Researcher: The target is a photosynthesis system II assembly factor Ycf48/Hcf136-like domain-containing protein from an Ignavibacteria bacterium.

Target sequence: MTERYVFALTVSGTTIFAGTWGGGILRSGDNGGKWTSVNTGLTSQYVPSLTVSGKTIFAGTDGGVFRSTDNGGNWTAVNIGLARQYVPSLTVNGTTLYAGTFYGGVFRSTDNGGNWTAVNTGLTSQIVHALTGSGTTIFAGTDGGVFRSIDSGGNWTEVNIGLTRQIVLALTVSGTTIFAGTDSGIFRSTDNGGIGRQLVRV

Starting nanobody, numbered sequentially: DVQLQESGGGLVQAGGSLRLSCAASGSISNFILVGWWRQAPGKEREFVARINRNGDTLLADSVKGRFTISIDSAENTLALQMNRLKPEDTAVYYCFALNFRSYWGQGTQVTVSS

Predicted structure:
């Protein structure tokens, strides 16, 4: 039995899914009482990200993105346009999927993972550890700080004033406040990361 | 802490070959992937190649067919074989290793003269 670190959690209906480091994906149908491995078709065992769009589950892995349409019963690789990159972050915004990747920046899918398109205009750092967003606004946490798009990935602007090229590992948004977890601590912006404004160390 | 040390850089004429090596202080098998990035003067770092622990490789389009990445598990080294070098390949080459964080070497200079 391999050592199991859990990197991701998501909920689809009444089912909980856990992405692990080397054990693939675990599923619980009883609110966390029992966990079973659900790895049929999953050829990559390192699962740093999970997200749900409707009834479809997506897993970001060390070998690209996998999709399940049967509550984790089977997984299919969905990498057209994406290659088999390391995908530390996945998010859904509306019906659009975004993948943060290790070498290719941000990718977007508007067809439930059928095809991916790179969406990197203005994104000068290509290692993307975190994604978050609401409406048409998406934030990317990268090795070169935080970037914001207000047009669903069409263009990115740097929001690094107050960050001295920090490695951004986590992001979350509460209202107009953005929090960035970095290799140097937690940084905050209270104005939705607007151009010319700073994330401030808390 | 993991330390990475590159070697094998230098000056070569266009059309020539170089082999870069990267030694790790810990076992390379402990990382989900290892690879190479490069940075030319005045440019951002760019991805060159990576290999994962299952031997699956991914190369940047600009080097496909010319560069080969490999791991020697017995020697605990990562290698980049660079063939048919062009002046545009001139850069500092960085070894990297990834688990839930990334580790970087100090870089080795490759200079390709026309």
């Amino acid at each position: 039995m391999t050592e199991r670190y859990v990197f991701a959690l998501t909920v689809s209906g009444t089912t909980i899914f856990a992405g692990t480091w080397g054990g693939g994906i675990l599923r619980s149908g009883d609110n966390g009482g029992k966990w079973t491995s659900v790895n049929t078709g999953l050829t990559s065992q390192y699962v740093p990200s999970l997200t749900v769009s409707g009834k479809t589950i997506f897993a970001g892995t060390d070998g690209g993105v996998f999709r399940s349409t049967d509550n984790g019963g089977n997984w299919t690789a969905v990498n057209i346009g994406l290659a088999r990159q390391y995908v530390p972050s996945l998010t859904v915004n509306g019906t659009t999927l975004y993948a943060g990747t290790f070498y290719g920046g941000v990718f977007r899918s508007t067809d439930n993972g059928g095809n991916w398109t790179a969406v990197n205009t203005g994104l000068t750092s290509q290692i993307v550890h975190a994604l978050t967003g609401s409406g048409t606004t998406i934030f990317a946490g990268t090795d070169g700080g935080v970037f914001r798009s207000i047009d669903s990935g069409g263009n990115w602007t740097e929001v690094n004033i107050g960050l001295t090229r920090q490695i951004v590992l986590a992001l979350t948004v509460s209202g107009t406040t953005i929090f960035a977890g970095t290799d140097s601590g937690i940084f905050r912006s209270t104005d939705n990361g607007g151009i010319g404004r700073q994330l401030v160390r808390v | 802490d993991v330390q990475l040390q590159e070697s094998g850089g230098g000056l070569v004429q266009a059309g020539g070959s170089l082999r870069l090596s990267c030694a790790a202080s810990g076992s390379i098998s402990n990382f989900i992937l290892v690879g190479w990035w490069r940075q030319a003067p005045g440019k951002e770092r760019e991805f060159v190649a990576r290999i994962n622990r299952n031997g699956d490789t991914l190369l940047a389009d600009s080097v496909k067919g010319r560069f080969t990445i490999s791991i020697d598990s017995a020697e605990n080294t990562l290698a980049l074989q660079m063939n048919r070098l062009k002046p545009e390949d001139t850069a500092v080459y960085y070894c990297f290793a990834l688990n839930f964080r990334s580790y970087w070497g100090q870089g080795t200079q490759v200079t390709v003269s026309s």

Modeller: All structures and binding effects here are computed estimates that only experiments could confirm.

Researcher: The first mutant combines Ile32Val in CDR1 with Leu98Asn and Phe100Leu in CDR3. On the target, Ile32 touches Trp21, Tyr46 and Tyr86, Leu98 touches Tyr86 and Phe102, and Phe100 touches Phe7. What happens?

Modeller: Predicted affinity is lower than for the starting design, which remains our reference. Val32 trades target Tyr86 for Asp62, Asn98 also loses Tyr86, and Leu100 keeps Phe7. Thinner packing around Tyr86 may outweigh a new hydrogen bond from binder Arg50 to target Tyr103.

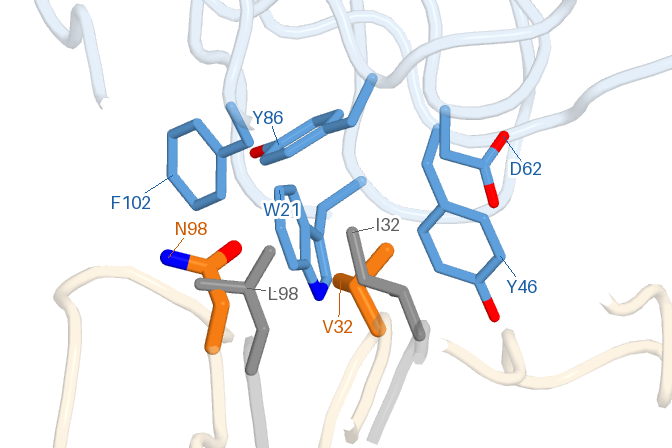
Ile32Val and Leu98Asn near target Trp21, Tyr86 and Phe102, with old side chains gray, new ones orange and target residues blue. Dashes in these pictures mark polar contacts in a single prediction; the text goes by what most predictions agree on, which may be fewer bonds.

Researcher: What about Ile32Phe at that aromatic patch, with Asp56Glu and Leu58Glu in CDR2? Asp56 forms a salt bridge with target Arg84, and Leu58 rests against target Tyr103.

Modeller: This scores below the reference. The binder cannot be placed reliably, so there are no contacts to explain why.

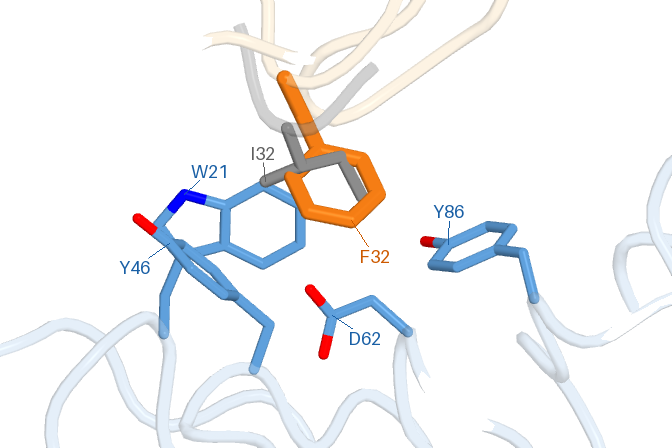
Ile32Phe beside target Trp21, Tyr46, Asp62 and Tyr86.

Researcher: And Ile32Leu, Leu33Phe and Arg53Tyr? Leu33 in CDR1 contacts target Tyr86 and Phe102, while Arg53 in CDR2 lies against target Tyr46 and hydrogen-bonds to it.

Modeller: Predicted affinity is about unchanged, and the reference stays. Leu32 adds target Asp62 and Phe33 adds target Tyr103, while Tyr53 keeps its packing without the hydrogen bond. The gains and loss may cancel.

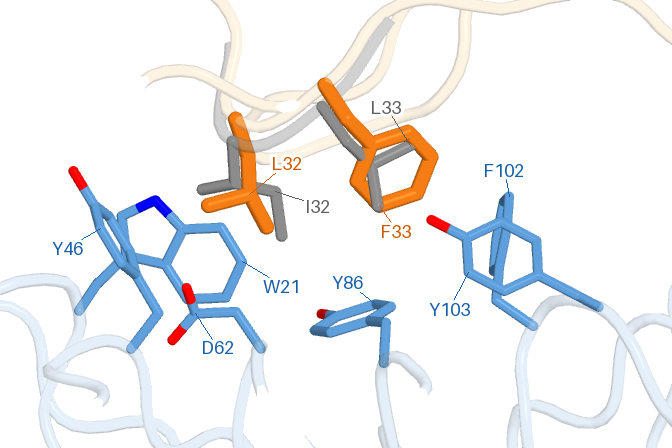
Ile32Leu and Leu33Phe with target Trp21, Asp62, Tyr86 and Tyr103.

Researcher: Suppose Leu98Asn comes with Asn99Asp in CDR3. Leu98 sits against target Tyr86 and Phe102, whereas Asn99 only grazes target Trp21 and Tyr86.

Modeller: The pair is predicted to destabilize the complex. No dependable geometry emerges, so a cost from removing leucine's hydrophobic packing is only a guess.

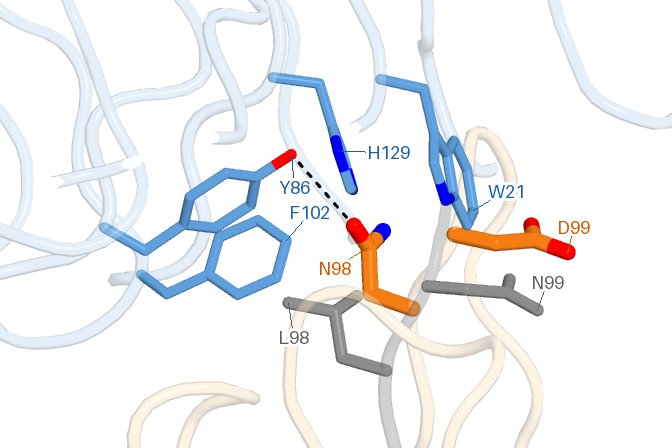
Leu98Asn and Asn99Asp near target Trp21, Tyr86, Phe102 and His129.

Researcher: How do the isomer swaps Ile32Leu and Leu58Ile fare? The original residues meet the target's Trp21 patch and Tyr103, respectively.

Modeller: They score below the reference. Leu32 again adds target Asp62, but Ile58 hardly reaches Tyr103, and binder Arg50 and Asp56 lose their bonds to target Arg84. CDR3 gains contacts, apparently too little to offset a loosened CDR2.

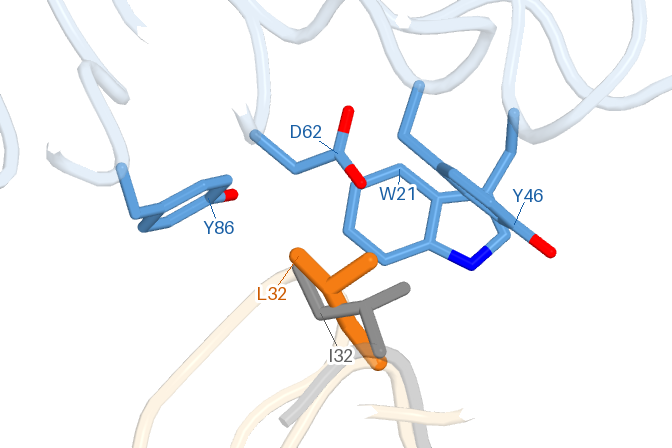
Ile32Leu among target Trp21, Tyr46, Asp62 and Tyr86.

Researcher: Take Asp56His, Thr57Met and Phe100Thr. Asp56 pairs with target Arg84, which neighbouring Thr57 just brushes, and Phe100 leans on target Phe7.

Modeller: Predicted affinity is far lower. The binding arrangement is uncertain, though giving up both a negative charge and an aromatic ring could plausibly cost those interactions.

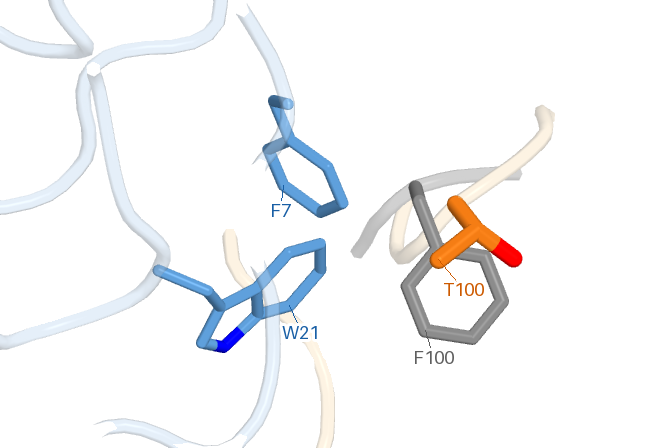
Phe100Thr beside target Phe7 and Trp21.

Researcher: What of Ile32His, Arg50Ser and Asp56Glu? Ile32 occupies the aromatic patch, while CDR2's Arg50 and Asp56 hold target Arg84 by its backbone and side chain.

Modeller: That mutant scores below the reference. His32 exchanges target Tyr46 for Asp62, Ser50 hydrogen-bonds to target Tyr103, and Glu56 finds no lasting partner despite keeping the charge. Releasing Arg84 may cost more than new bonds to target Asp143 and Asp183 return.

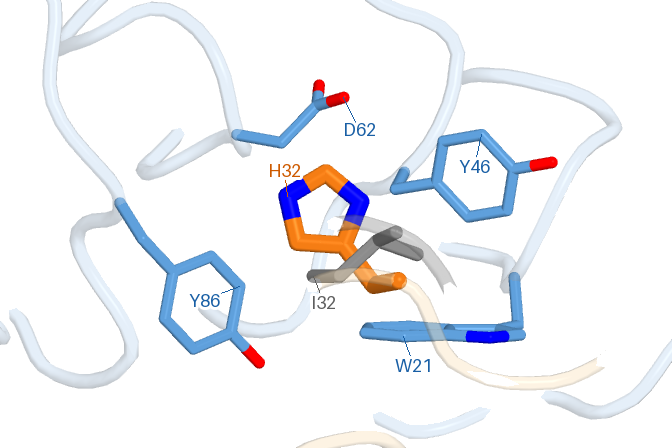
Ile32His with target Trp21, Tyr46, Asp62 and Tyr86.

Researcher: Binder Leu33 and Leu98 both press against target Tyr86 and Phe102. What do Leu33Tyr and Leu98Trp do?

Modeller: They are predicted to destabilize the complex greatly. There is no trustworthy structure to inspect, but two larger rings may crowd the same surface.

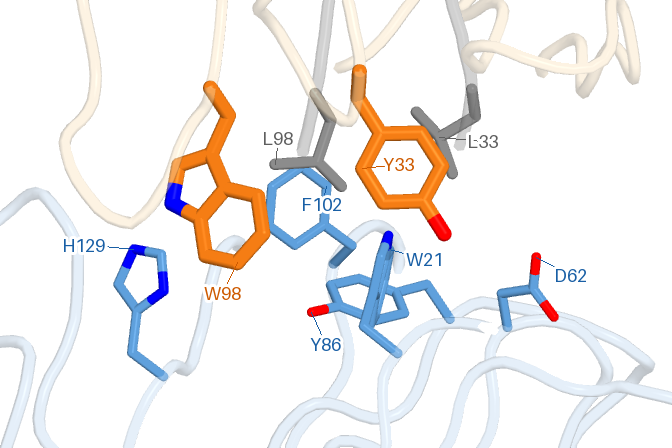
Leu33Tyr and Leu98Trp near target Trp21, Tyr86 and Phe102.

Researcher: Consider Ile32Val, Asn99Asp and Phe100Leu. Ile32 contacts target Trp21, Tyr46 and Tyr86, Asn99 skims that patch, and Phe100 meets target Phe7.

Modeller: Predicted affinity is higher, and this becomes the reference. Val32 touches target Trp21, Tyr46 and Asp62, Asp99 stays peripheral, and Leu100 spreads across target Tyr5, Phe7 and Trp21. Leucine may fit better among those rings, although binder Leu98 loses target Phe102. The first mutant also has Val32 and Leu100, so the residues at 98 and 99 evidently matter too.

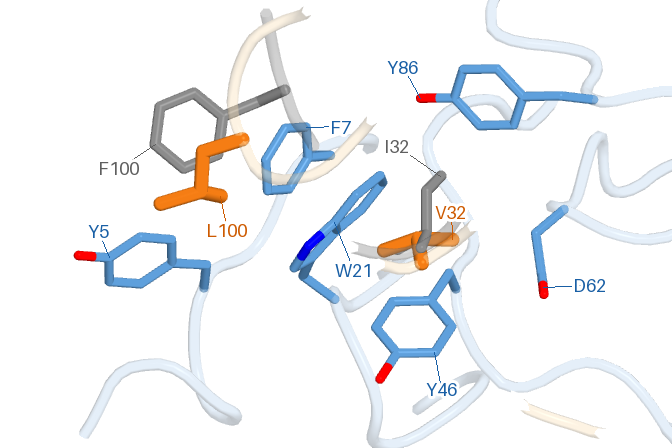
Ile32Val and Phe100Leu with target Tyr5, Phe7, Trp21 and Tyr46.

Researcher: From there, what about Leu33Gly with Leu98Asn? Both leucines now rest on target Tyr86.

Modeller: The pair scores above the reference and is carried forward. Gly33 makes almost no contact, but Asn98 lies against target Tyr86 and Phe102 and hydrogen-bonds to target Tyr103. Binder Phe96 gains target Tyr103 and Ile127, while binder Leu58 slips off Tyr103. The earlier Asn98 mutants retain Leu33, so removing that side chain may let CDR3 settle closer, though neither mutation is tested alone.

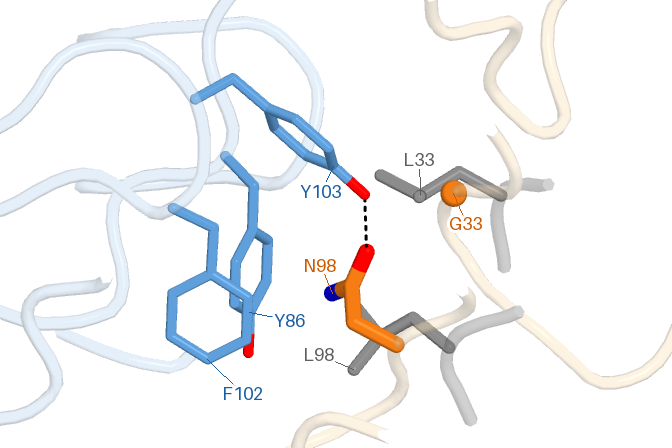
Leu33Gly and Leu98Asn beside target Tyr86, Phe102 and Tyr103.

Researcher: And Asn52Gly with Asp99Leu? Asn52 in CDR2 hydrogen-bonds to the backbone of target Asp62, and Asp99 now bonds through its own backbone to target Tyr86.

Modeller: Predicted affinity is much lower. Gly52 has no stable contact, Leu99 scarcely meets Tyr86, and binder Phe96 and Asn98 lose their packing against target Phe102 and Tyr86, respectively. The replaced polar residues may help position the loops.

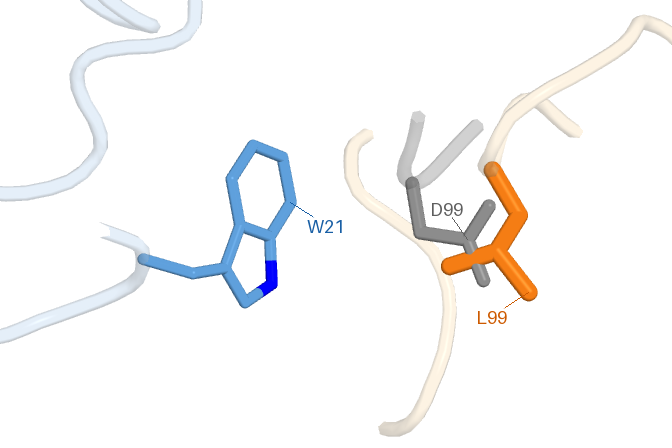
Asp99Leu near target Trp21.

Researcher: How about Val32Ile with CDR3's Phe96Tyr and Ser102Thr? Val32 sits in the Trp21 patch, Phe96 contacts target Phe102, Tyr103 and Ile127, and binder Ser102 hydrogen-bonds to target Asp143.

Modeller: This scores far below the reference. Ile32 keeps valine's partners. Tyr96 hydrogen-bonds to Tyr103 but leaves Ile127, while binder Asn98 loses its own bond to Tyr103. Thr102 gives up Asp143 and touches target Phe102. Small additions seem to upset a closely fitted network.

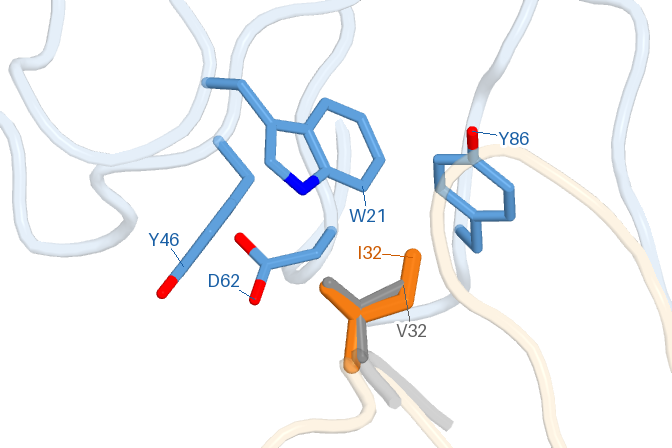
Val32Ile among target Trp21, Tyr46, Asp62 and Tyr86.

Researcher: What follows from Leu58Tyr and Phe96Leu? Leu58 now only skirts target Ala83, Gln85 and Tyr103, while Phe96 spans target Phe102, Tyr103 and Ile127.

Modeller: They are predicted to destabilize the complex strongly. Tyr58 finds no steady partner, and Leu96 retains only Tyr103. Leucine probably cannot cover this hydrophobic surface as a broad ring does.

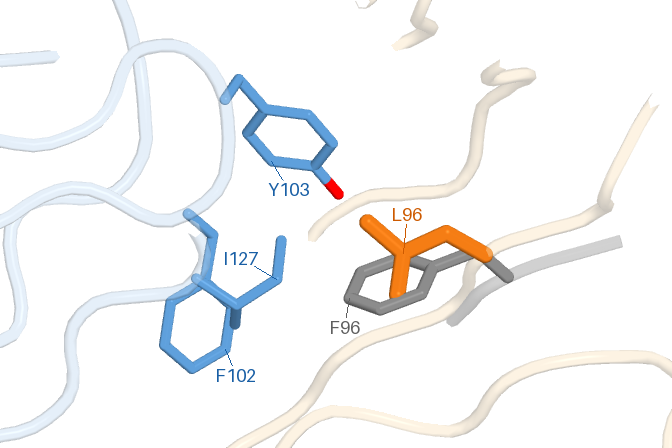
Phe96Leu with target Phe102, Tyr103 and Ile127.

Researcher: Suppose Phe96Leu, on that same surface, comes with Asn98Val and Asp99Asn. Asn98 hydrogen-bonds to target Tyr103, and the Asp99 backbone to target Tyr86.

Modeller: Predicted affinity is again far lower. Leu96 merely grazes target Ile127, Val98 keeps its packing but lacks the hydrogen bond, and Asn99 preserves the backbone bond. The losses at 96 and 98 likely outweigh new bonds to target His129 and Asp183.

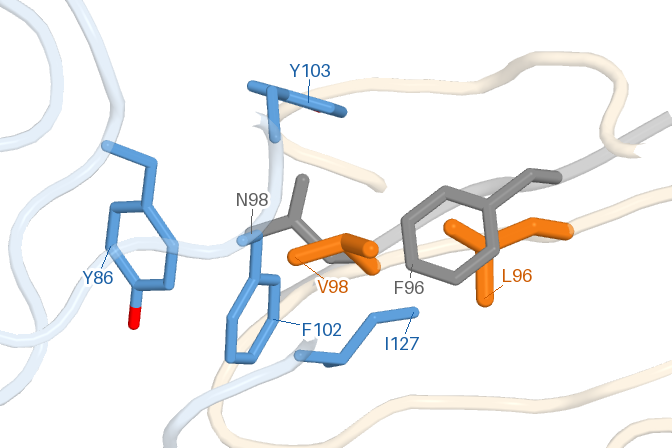
Phe96Leu and Asn98Val near target Tyr86, Phe102, Tyr103 and Ile127.

Researcher: What about Thr57Ile and Leu100Met? Thr57 has no consistent target contact, and Leu100 touches target Phe7 and Trp21.

Modeller: These are predicted to stabilize the complex, and both join the reference. Ile57 still has no regular partner, while Met100 keeps both rings and also reaches target Pro48. Its longer, flexible chain may fill the site better, though an indirect contribution from Ile57 remains possible.

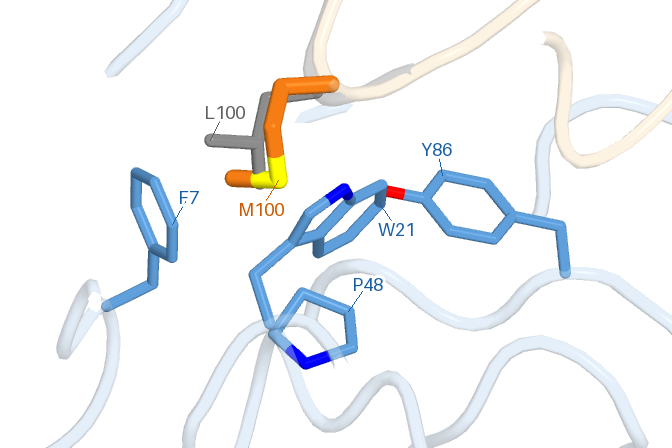
Leu100Met beside target Phe7, Trp21, Pro48 and Tyr86.

Researcher: And Val32Met, Asp56Ser and Phe96Met? On the target, Val32 meets Trp21, Tyr46 and Tyr86, Asp56 pairs with Arg84, and Phe96 covers Phe102, Tyr103 and Ile127.

Modeller: The mutant scores far below the reference. Met32 swaps Tyr86 for target Asp62, Ser56 lets go of Arg84, and Met96 keeps only Phe102. Binder Arg50 and Asn98 also lose their hydrogen bonds, so the cost probably comes from several sites.

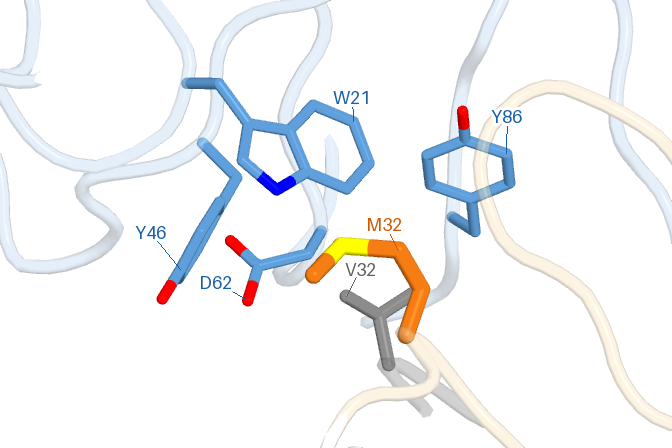
Val32Met with target Trp21, Tyr46, Asp62 and Tyr86.

Researcher: Which design is best overall?

Modeller: The one carrying Ile32Val, Leu33Gly, Thr57Ile, Leu98Asn, Asn99Asp and Phe100Met. Its predicted affinity is far higher than the starting design's, and its interface is modelled with confidence.

Final sequence: DVQLQESGGGLVQAGGSLRLSCAASGSISNFVGVGWWRQAPGKEREFVARINRNGDILLADSVKGRFTISIDSAENTLALQMNRLKPEDTAVYYCFANDMRSYWGQGTQVTVSS

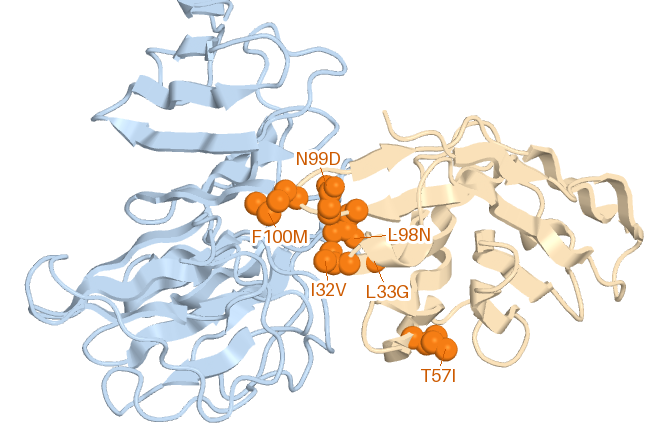
The final complex, with the target pale blue, the binder pale orange and side chains that differ from the start as orange spheres.

Researcher: So what does this target want from a binder?

Modeller: The predictions favor hydrophobic packing on its aromatic-rich surface, secured by polar bonds. In CDR3, they favor phenylalanine at 96 across target Phe102, Tyr103 and Ile127, and a flexible hydrophobic chain such as methionine at 100 against target Phe7, Trp21 and Pro48. Asparagine at 98 bonds to Tyr103, but is favored here only alongside glycine at 33. A compact valine at 32 suits target Trp21, Tyr46 and Tyr86.

Around that core, binder Arg50 and Asp56 hold target Arg84, the Asp99 backbone bonds to target Tyr86, and binder Ser102 and Trp104 bond to target Asp143. The nanobody's framework also contributes, with Trp37 against target Ile127 and Phe47 against target Tyr103.

The predictions argue against replacing Phe96, exchanging Asp56 even for glutamate, putting bulky rings at both 33 and 98, or removing the polar side chains at 52 and 99 together. Every mutant combines mutations, so these preferences are inferences that may depend on neighbouring residues.